The target was a bacterial HD domain-containing protein, and the starting design was a 68-residue minibinder. All structures and outcomes described here were computed, and none was measured in an experiment.

Target sequence: MELMERYEVLKAKVVQRREEFRALMAYIEQETAYLTAPASTRYHLCRERGLLEHSVNVAEHLLQIKAVLAPEISDESCVIVALLHDLGKAGMPGKPQYLRSELSSGERASRSPYRFNRDLLYLSVPIRGLYLVASRFRLTEEEVQAIVYHDGQYVEDNRSVAAREEKLTLLLQYADNWSGFIVEKECA

Starting sequence: MSREEAIERLRRFQDRKARIVERMQRRAARGGSVSSAEVEAFAKFVEEDLREFTEELRKEAEAQERRR

Predicted structure:
């Protein structure tokens, strides 16, 4: 199944907050680089739609592990947090976080296909994501925790969450790690 | 393995990963170096643990299906 089809199947799993979620995602898709952005400047999914590909991979894996370990967590919550956890990488409307690197020599392909947009004011990825969402869609407290702390305890700002992670946070962290280290790995 | 045990294993895995990364970050912040061999060992540790746990999840999923 193609990436965009997988994405549409996932979005359709949001049923309780369907209309609000459709409005949020339409805004994100139309006004930000969410559908086209890479996942990074080099190495990891540093290609068009890399952000979306990563988000879809995480959502699919999260649904699988949730069904086994914590079936009380809704599919809806899993899809929401997985699709939104890296939203901040899309940047702001009119100001994508990543720009294609300009050619200055034949070495561009061996460096970084993308660079950071210096015109974008810095915010951490989870904070920018929440900033884009907060006025348009109500997340549950568990969903907010999962998005904010998805990078785990090794991110210095996230250490305060240690031993306080709700199940959704732990499962998202695992799905994110599995997707990045196993599924999306350019084998070392 | 119970669901509660599996969830606690995930928490311990995140704790172990975080401690390794924190040590490397603190060494780098103090002007030290982190070798490519250390980075590769960390990546292998993460991969091996993820694969082992995913296999346990697959077995549990099959067991749950048999109980229906």
């Amino acid at each position: 199944m193609e990436l965009m089809e997988r994405y549409e199947v996932l979005k359709a799993k949001v049923v309780q907050r369907r209309e609000e979620f459709r409005a949020l995602m339409a805004y994100i898709e139309q006004e930000t680089a969410y559908l086209t952005a890479p996942a990074s400047t080099r190495y990891h999914l540093c290609r068009e739609r890399g952000l979306l590909e990563h988000s879809v991979n995480v959502a699919e894996h999260l649904l699988q592990i949730k069904a086994v370990l914590a079936p009380e967590i809704s599919d809806e919550s899993c899809v929401i947090v997985a699709l939104l956890h890296d939203l901040g990488k899309a940047g702001m409307p009119g100001k994508p976080q990543y720009l294609r690197s300009e050619l200055s020599s034949g070495e561009r392909a061996s460096r970084s296909p993308y660079r950071f947009n210096r015109d974008l004011l810095y915010l951490s990825v989870p904070i920018r994501g929440l900033y884009l969402v907060a006025s348009r869609f109500r997340l549950t407290e568990e969903e907010v925790q999962a998005i904010v702390y998805h990078d785990g305890q090794y991110v210095e700002d996230n250490r305060s969450v240690a031993a306080r992670e709700e199940k959704l946070t732990l499962l998202l962290q695992y799905a994110d790690n599995w997707s990045g280290f196993i599924v999306e790995k350019e084998c070392a | 393995m119970s669901r509660e045990e599996a969830i606690e294993r995930l928490r311990r895995f995140q704790d172990r990963k975080a401690r390794i990364v924190e040590r490397m970050q603190r060494r780098a912040a103090r002007g030290g170096s982190v070798s490519s061999a250390e980075v590769e060992a960390f990546a292998k540790f993460v991969e091996e643990d993820l694969r082992e746990f995913t296999e346990e999840l697959r077995k549990e999923a099959e067991a749950q299906e048999r109980r229906r």

The binder laid two helices against the target. The first ran from Arg3, beside the target's Val68, Leu69 and Pro71, to Glu22, which formed a salt bridge with the target's Arg159. On the second, Leu50 sat among the target's Tyr174, Asn177, Trp178, Phe181 and Ile182, while Phe53 and Leu57 covered its Leu69.

## Positions 6, 7 and 64

The mutant carrying Ala6Asn, Ile7His and Gln64Leu came out far behind the starting design in the prediction. Ala6 had rested on the target's Leu69, Ile7 had lain against its Lys167, and Gln64 had hydrogen-bonded to its Val68 backbone. The mutant could not be placed reliably, so its contacts were unknown. Adding polar groups at nonpolar contacts while removing a hydrogen bond may have cost too much.

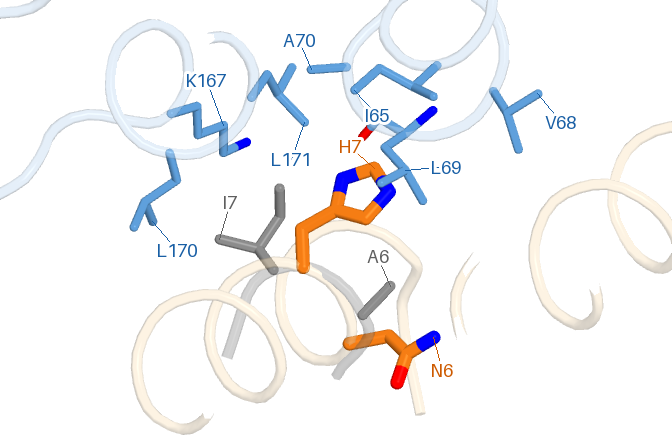
Ile7His and Ala6Asn overlaid on the earlier pose near the target's Leu69 and Lys167, with old side chains gray, new ones orange and target residues blue. Throughout, dashed lines are the polar contacts of just the one model drawn; some don't hold up in repeat predictions, and the text doesn't count them.

## Positions 17, 47 and 60

Lys17Leu, Glu47Ala and Glu60Leu gave what was expected to be a weaker binder. Leu17 could not keep lysine's hydrogen bond to the target's Asn177, and Ala47 gave up a salt bridge to its Lys185. Leu60 met the target's Val68 as glutamate had, apparently offering little compensation.

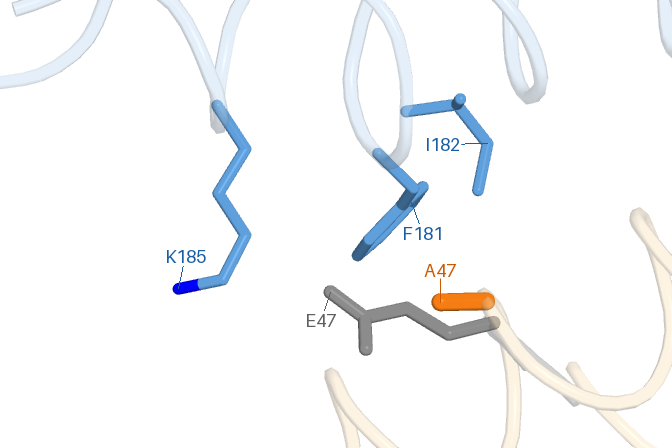
Glu47Ala beside the target's Phe181, Ile182 and Lys185.

## Positions 22 and 47

With Glu22Arg and Glu47Arg, the design came out ahead in the prediction and became the parent sequence. Salt bridges to the target's Arg159 and Lys185 disappeared, but Arg22 hydrogen-bonded to the target's Gln153 backbone and Arg47 to its Phe181 backbone. Arginine's reach and ability to donate hydrogen bonds to carbonyls may have outweighed the like charge between Arg22 and Arg159.

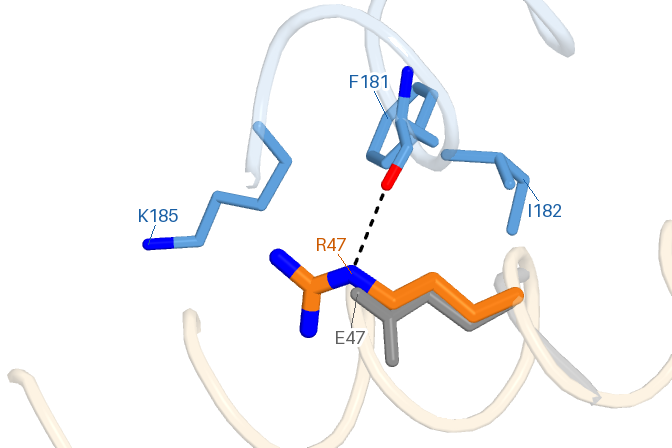
Glu47Arg with the target's Phe181, Ile182 and Lys185.

## Positions 3 and 21

Arg3Ala with Val21Glu left the prediction about level, and the parent sequence stayed. Ala3 still touched the target's Leu69 but lost Pro71 and the hydrogen bond to the Val68 backbone. Glu21 added a hydrogen bond to the target's Gln153, so a gain may have offset a loss.

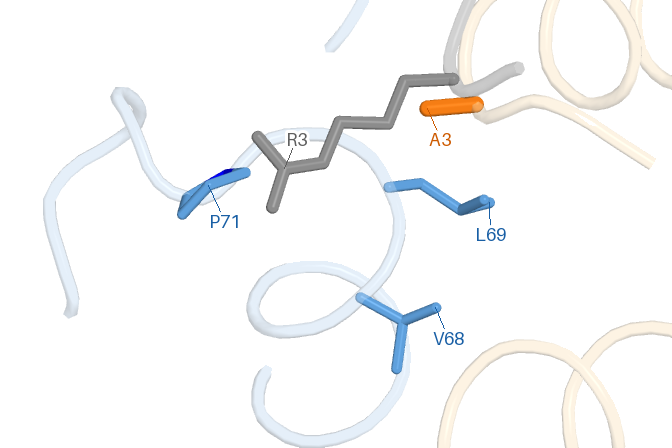
Arg3Ala near the target's Val68, Leu69 and Pro71.

## Positions 21 and 43

Val21Glu paired with Ala43Lys was expected to be a stronger binder, and both substitutions were carried forward. Ala43 had only grazed the target's Phe181, whereas the long, positive lysine reached its Glu186 to form a salt bridge. Glu21 traded valine's packing on the target's Tyr154 for a faint contact with Gln153. The binder's Lys17 lost its Asn177 hydrogen bond but, along with Phe42, settled against the target's Phe181. The salt bridge was a plausible contributor, though never tested alone.

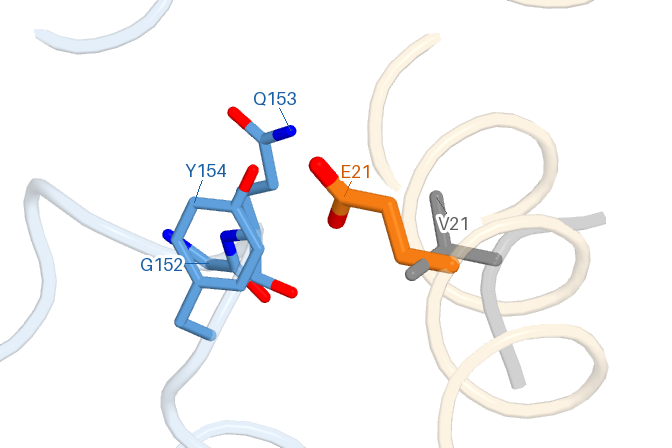
Val21Glu beside the target's Gly152, Gln153 and Tyr154.

## Positions 3 and 25

The prediction put Arg3Ala with Gln25Asp behind the parent sequence. Asp25 reached the target's Tyr154, where glutamine had made no lasting contact. That apparently did not repay the loss of Arg3's hold on the target's Val68 backbone and Pro71.

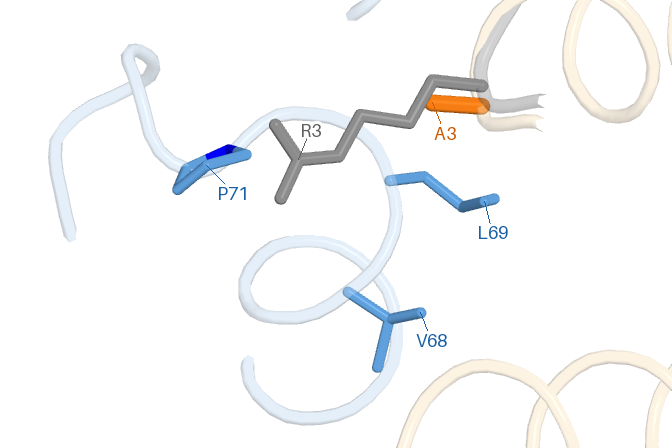
Arg3Ala facing the target's Val68, Leu69 and Pro71.

## Positions 14, 18 and 54

Gln14Thr, Ala18Gly and Thr54Met came out ahead in the prediction, and all three entered the parent sequence. Thr14 turned a packing contact with the target's Gln173 into a hydrogen bond. Met54 exchanged threonine's side-chain hydrogen bond to the target's Tyr174 for packing against the ring, and kept contact with Trp178. Gly18 hardly touched the target, but removing a methyl group may have let the helix approach, since Glu21 now met the target's Tyr154 and Arg22 regained its bond to the Gln153 backbone. Their individual shares were unresolved.

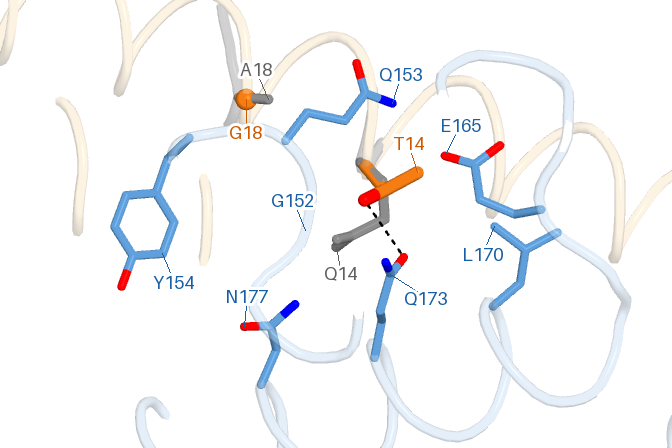
Gln14Thr and Ala18Gly near the target's Gln153, Tyr154 and Gln173.

## Positions 15, 29 and 33

No real change in binding was predicted for Asp15Leu, Ala29Glu and Ser33Gly, which were not kept. Leu15, like aspartate, only brushed the target's Gln153. Position 29 in the first helix and position 33 in the loop had no persistent target contact before or after.

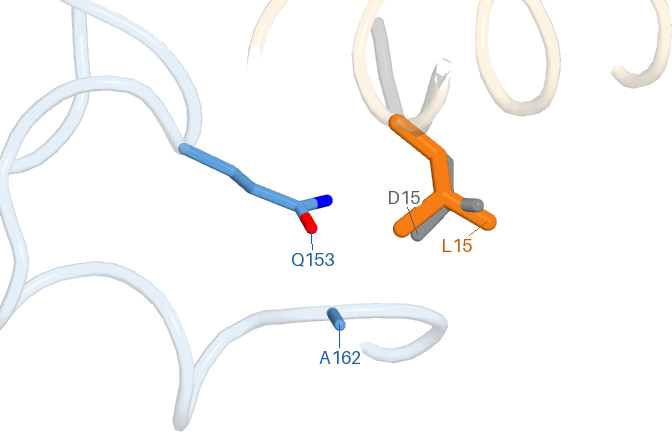
Asp15Leu near the target's Gln153 and Ala162.

## Positions 3 and 50

A weaker binder was expected from Arg3Val with Leu50Val. Val3 retained only the contact with the target's Leu69. The shorter Val50 still met the target's Tyr174, Trp178 and Ile182 but no longer reached Asn177 or Phe181, probably leaving this largely aromatic patch underfilled. Either loss could have mattered.

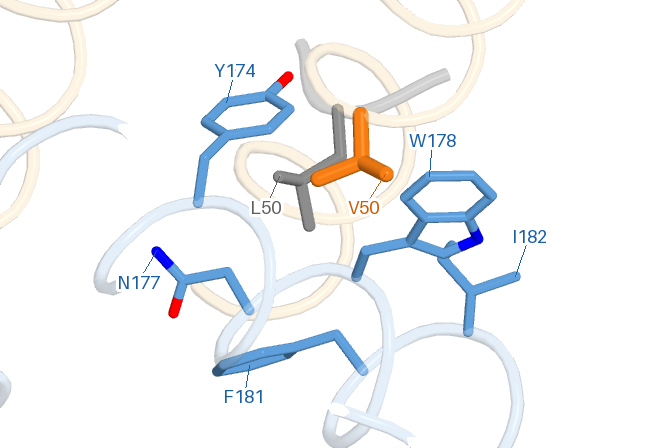
Leu50Val among the target's Tyr174, Asn177, Trp178, Phe181 and Ile182.

## Positions 3 and 51

Arg3Ala with Arg51Tyr fell behind in the prediction. Tyr51 kept arginine's contact with the target's Ile182 and added Trp178, while Ala3 again lacked the backbone hydrogen bond. Every mutant that shortened Arg3 had now tied or trailed, suggesting that the arginine was useful, although it was never changed alone.

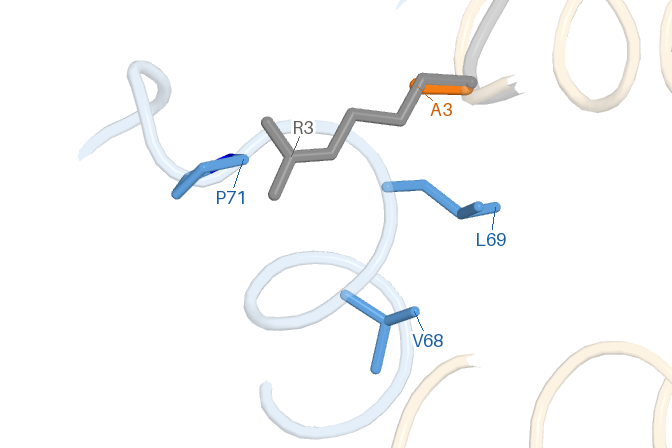
Arg3Ala alongside the target's Val68, Leu69 and Pro71.

## Positions 15 and 25

Asp15Leu with Gln25Asp was expected to bind about as well as the parent sequence, which was retained. Both positions went from marginal to steady contact: Leu15 lay against the target's Gln153, and Asp25 hydrogen-bonded to its Tyr154. The binder's Arg22 lost its packing on Gln153, however, so contacts along this loop may simply have been traded.

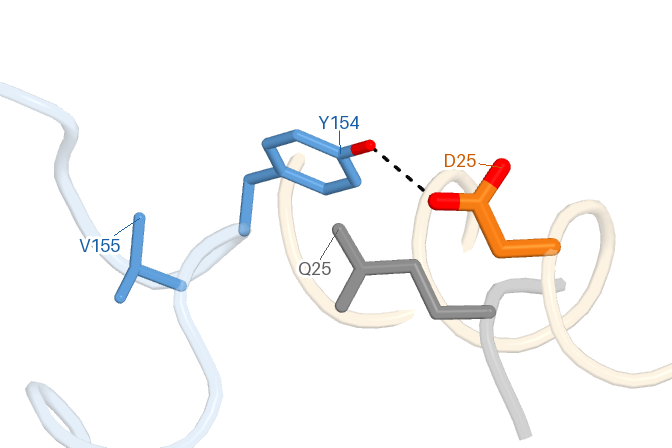
Gln25Asp next to the target's Tyr154 and Val155.

## Positions 20, 49 and 56

Ile20Asn, Asp49Gln and Glu56Asp also drew level in the prediction and were dropped. None of these helical positions held a lasting contact with the target in either form, which probably explained the tolerance.

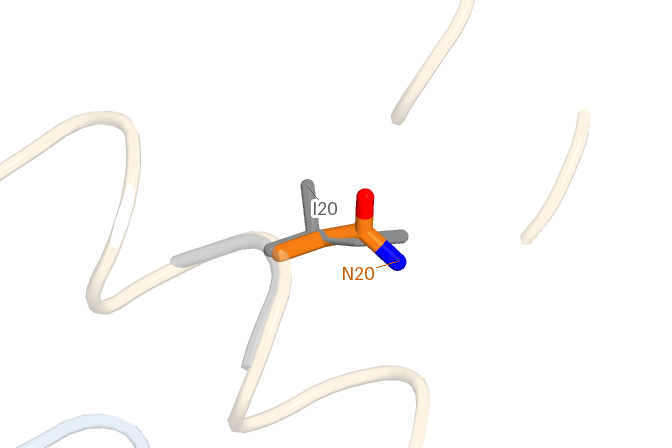
Ile20Asn, with no target residue close enough to be drawn.

## Positions 21 and 58

The Glu21Arg and Arg58Ala mutant was expected to be a weaker binder. Arg21 lay on the target's Tyr154 as glutamate had, and Ala58 lost only a glancing contact with its Trp178. The binder's Arg26 also lost a salt bridge to the target's Glu156. Extra positive charge beside Arg22 may have been unfavorable, but the contacts did not settle the cause.

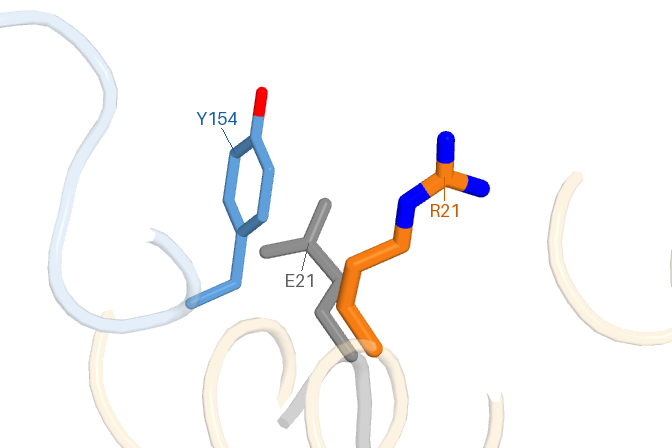
Glu21Arg against the target's Tyr154.

## Positions 11 and 13

Arg11Trp and Phe13His together came out behind in the prediction. Arg11 had held the target's Glu165 by both a salt bridge and a bond to its backbone. Trp11 hydrogen-bonded to Glu165 and touched the target's Ala163 and Leu170, but had no charge to pair. His13 gained a hydrogen bond to the target's Asn177, while the binder's Arg3 lost its bond to Val68. The missing charge pair was one likely cost.

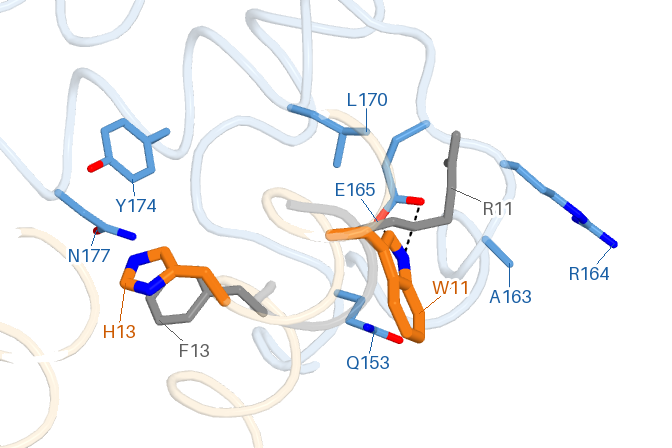
Arg11Trp and Phe13His near the target's Glu165, Leu170 and Asn177.

## Positions 53 and 54

Predicted binding was essentially unchanged by Phe53Val with Met54Glu, and the parent sequence stood. The smaller Val53 kept the target's Tyr174 but lost Leu69, while Glu54 hydrogen-bonded to its His61 and Tyr174. New polar contacts may have balanced the reduced packing.

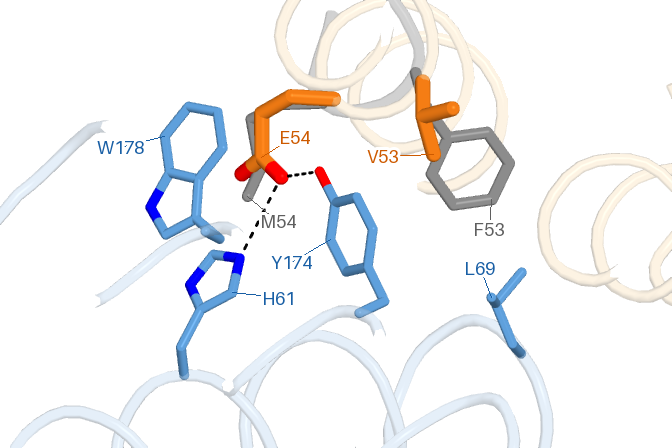
Met54Glu and Phe53Val with the target's His61, Leu69, Tyr174 and Trp178.

## Positions 25 and 54

Gln25Glu with Met54Asn finished neither ahead nor behind in the prediction and was not adopted. Glu25 made fuller contact with the target's Tyr154. Asn54 stopped packing against the target's Tyr174 but kept the backbone hydrogen bond to it and the contact with Trp178, suggesting that methionine was not essential.

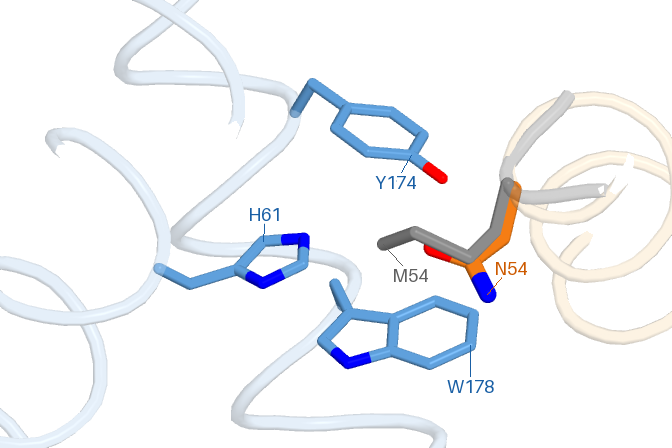
Met54Asn near the target's His61, Tyr174 and Trp178.

## The resulting design

The best design carried Gln14Thr, Ala18Gly, Val21Glu, Glu22Arg, Ala43Lys, Glu47Arg and Thr54Met. It came out far ahead of the start in the prediction, with a confidently modelled interface.

Final sequence: MSREEAIERLRRFTDRKGRIERRMQRRAARGGSVSSAEVEAFKKFVREDLREFMEELRKEAEAQERRR

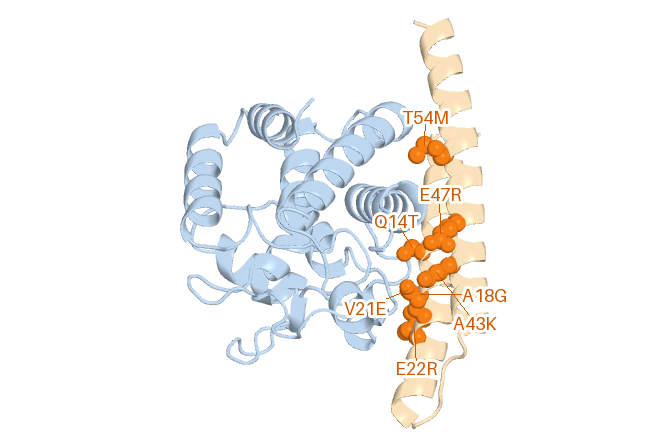
The final complex, with the target pale blue, the binder pale orange and side chains that differ from the start as orange spheres.

The predictions favored a nonpolar center, with binder Leu50 filling the target's patch from Tyr174 to Ile182 and Ala6, Ile7, Leu10 and Leu57 covering the neighboring surface. Around it they favored long, positive binder side chains: Arg3, Arg22 and Arg47 for the target's Val68, Gln153 and Phe181 backbones, and Arg11 and Lys43 for its Glu165 and Glu186. Small residues at binder positions 14 and 18 accompanied a gain, with Thr14 bonding to the target's Gln173. Position 54 accepted polar or nonpolar side chains, and substitutions at 15, 20, 29, 33, 49 and 56 made little predicted difference.

The changes to avoid, going by the predictions, were shortening Arg3 or Leu50, removing the charge at 11, placing arginine at 21, and putting polar residues at 6 and 7 while removing Gln64's hydrogen bond. Because substitutions always came in groups, each of these preferences remained an inference.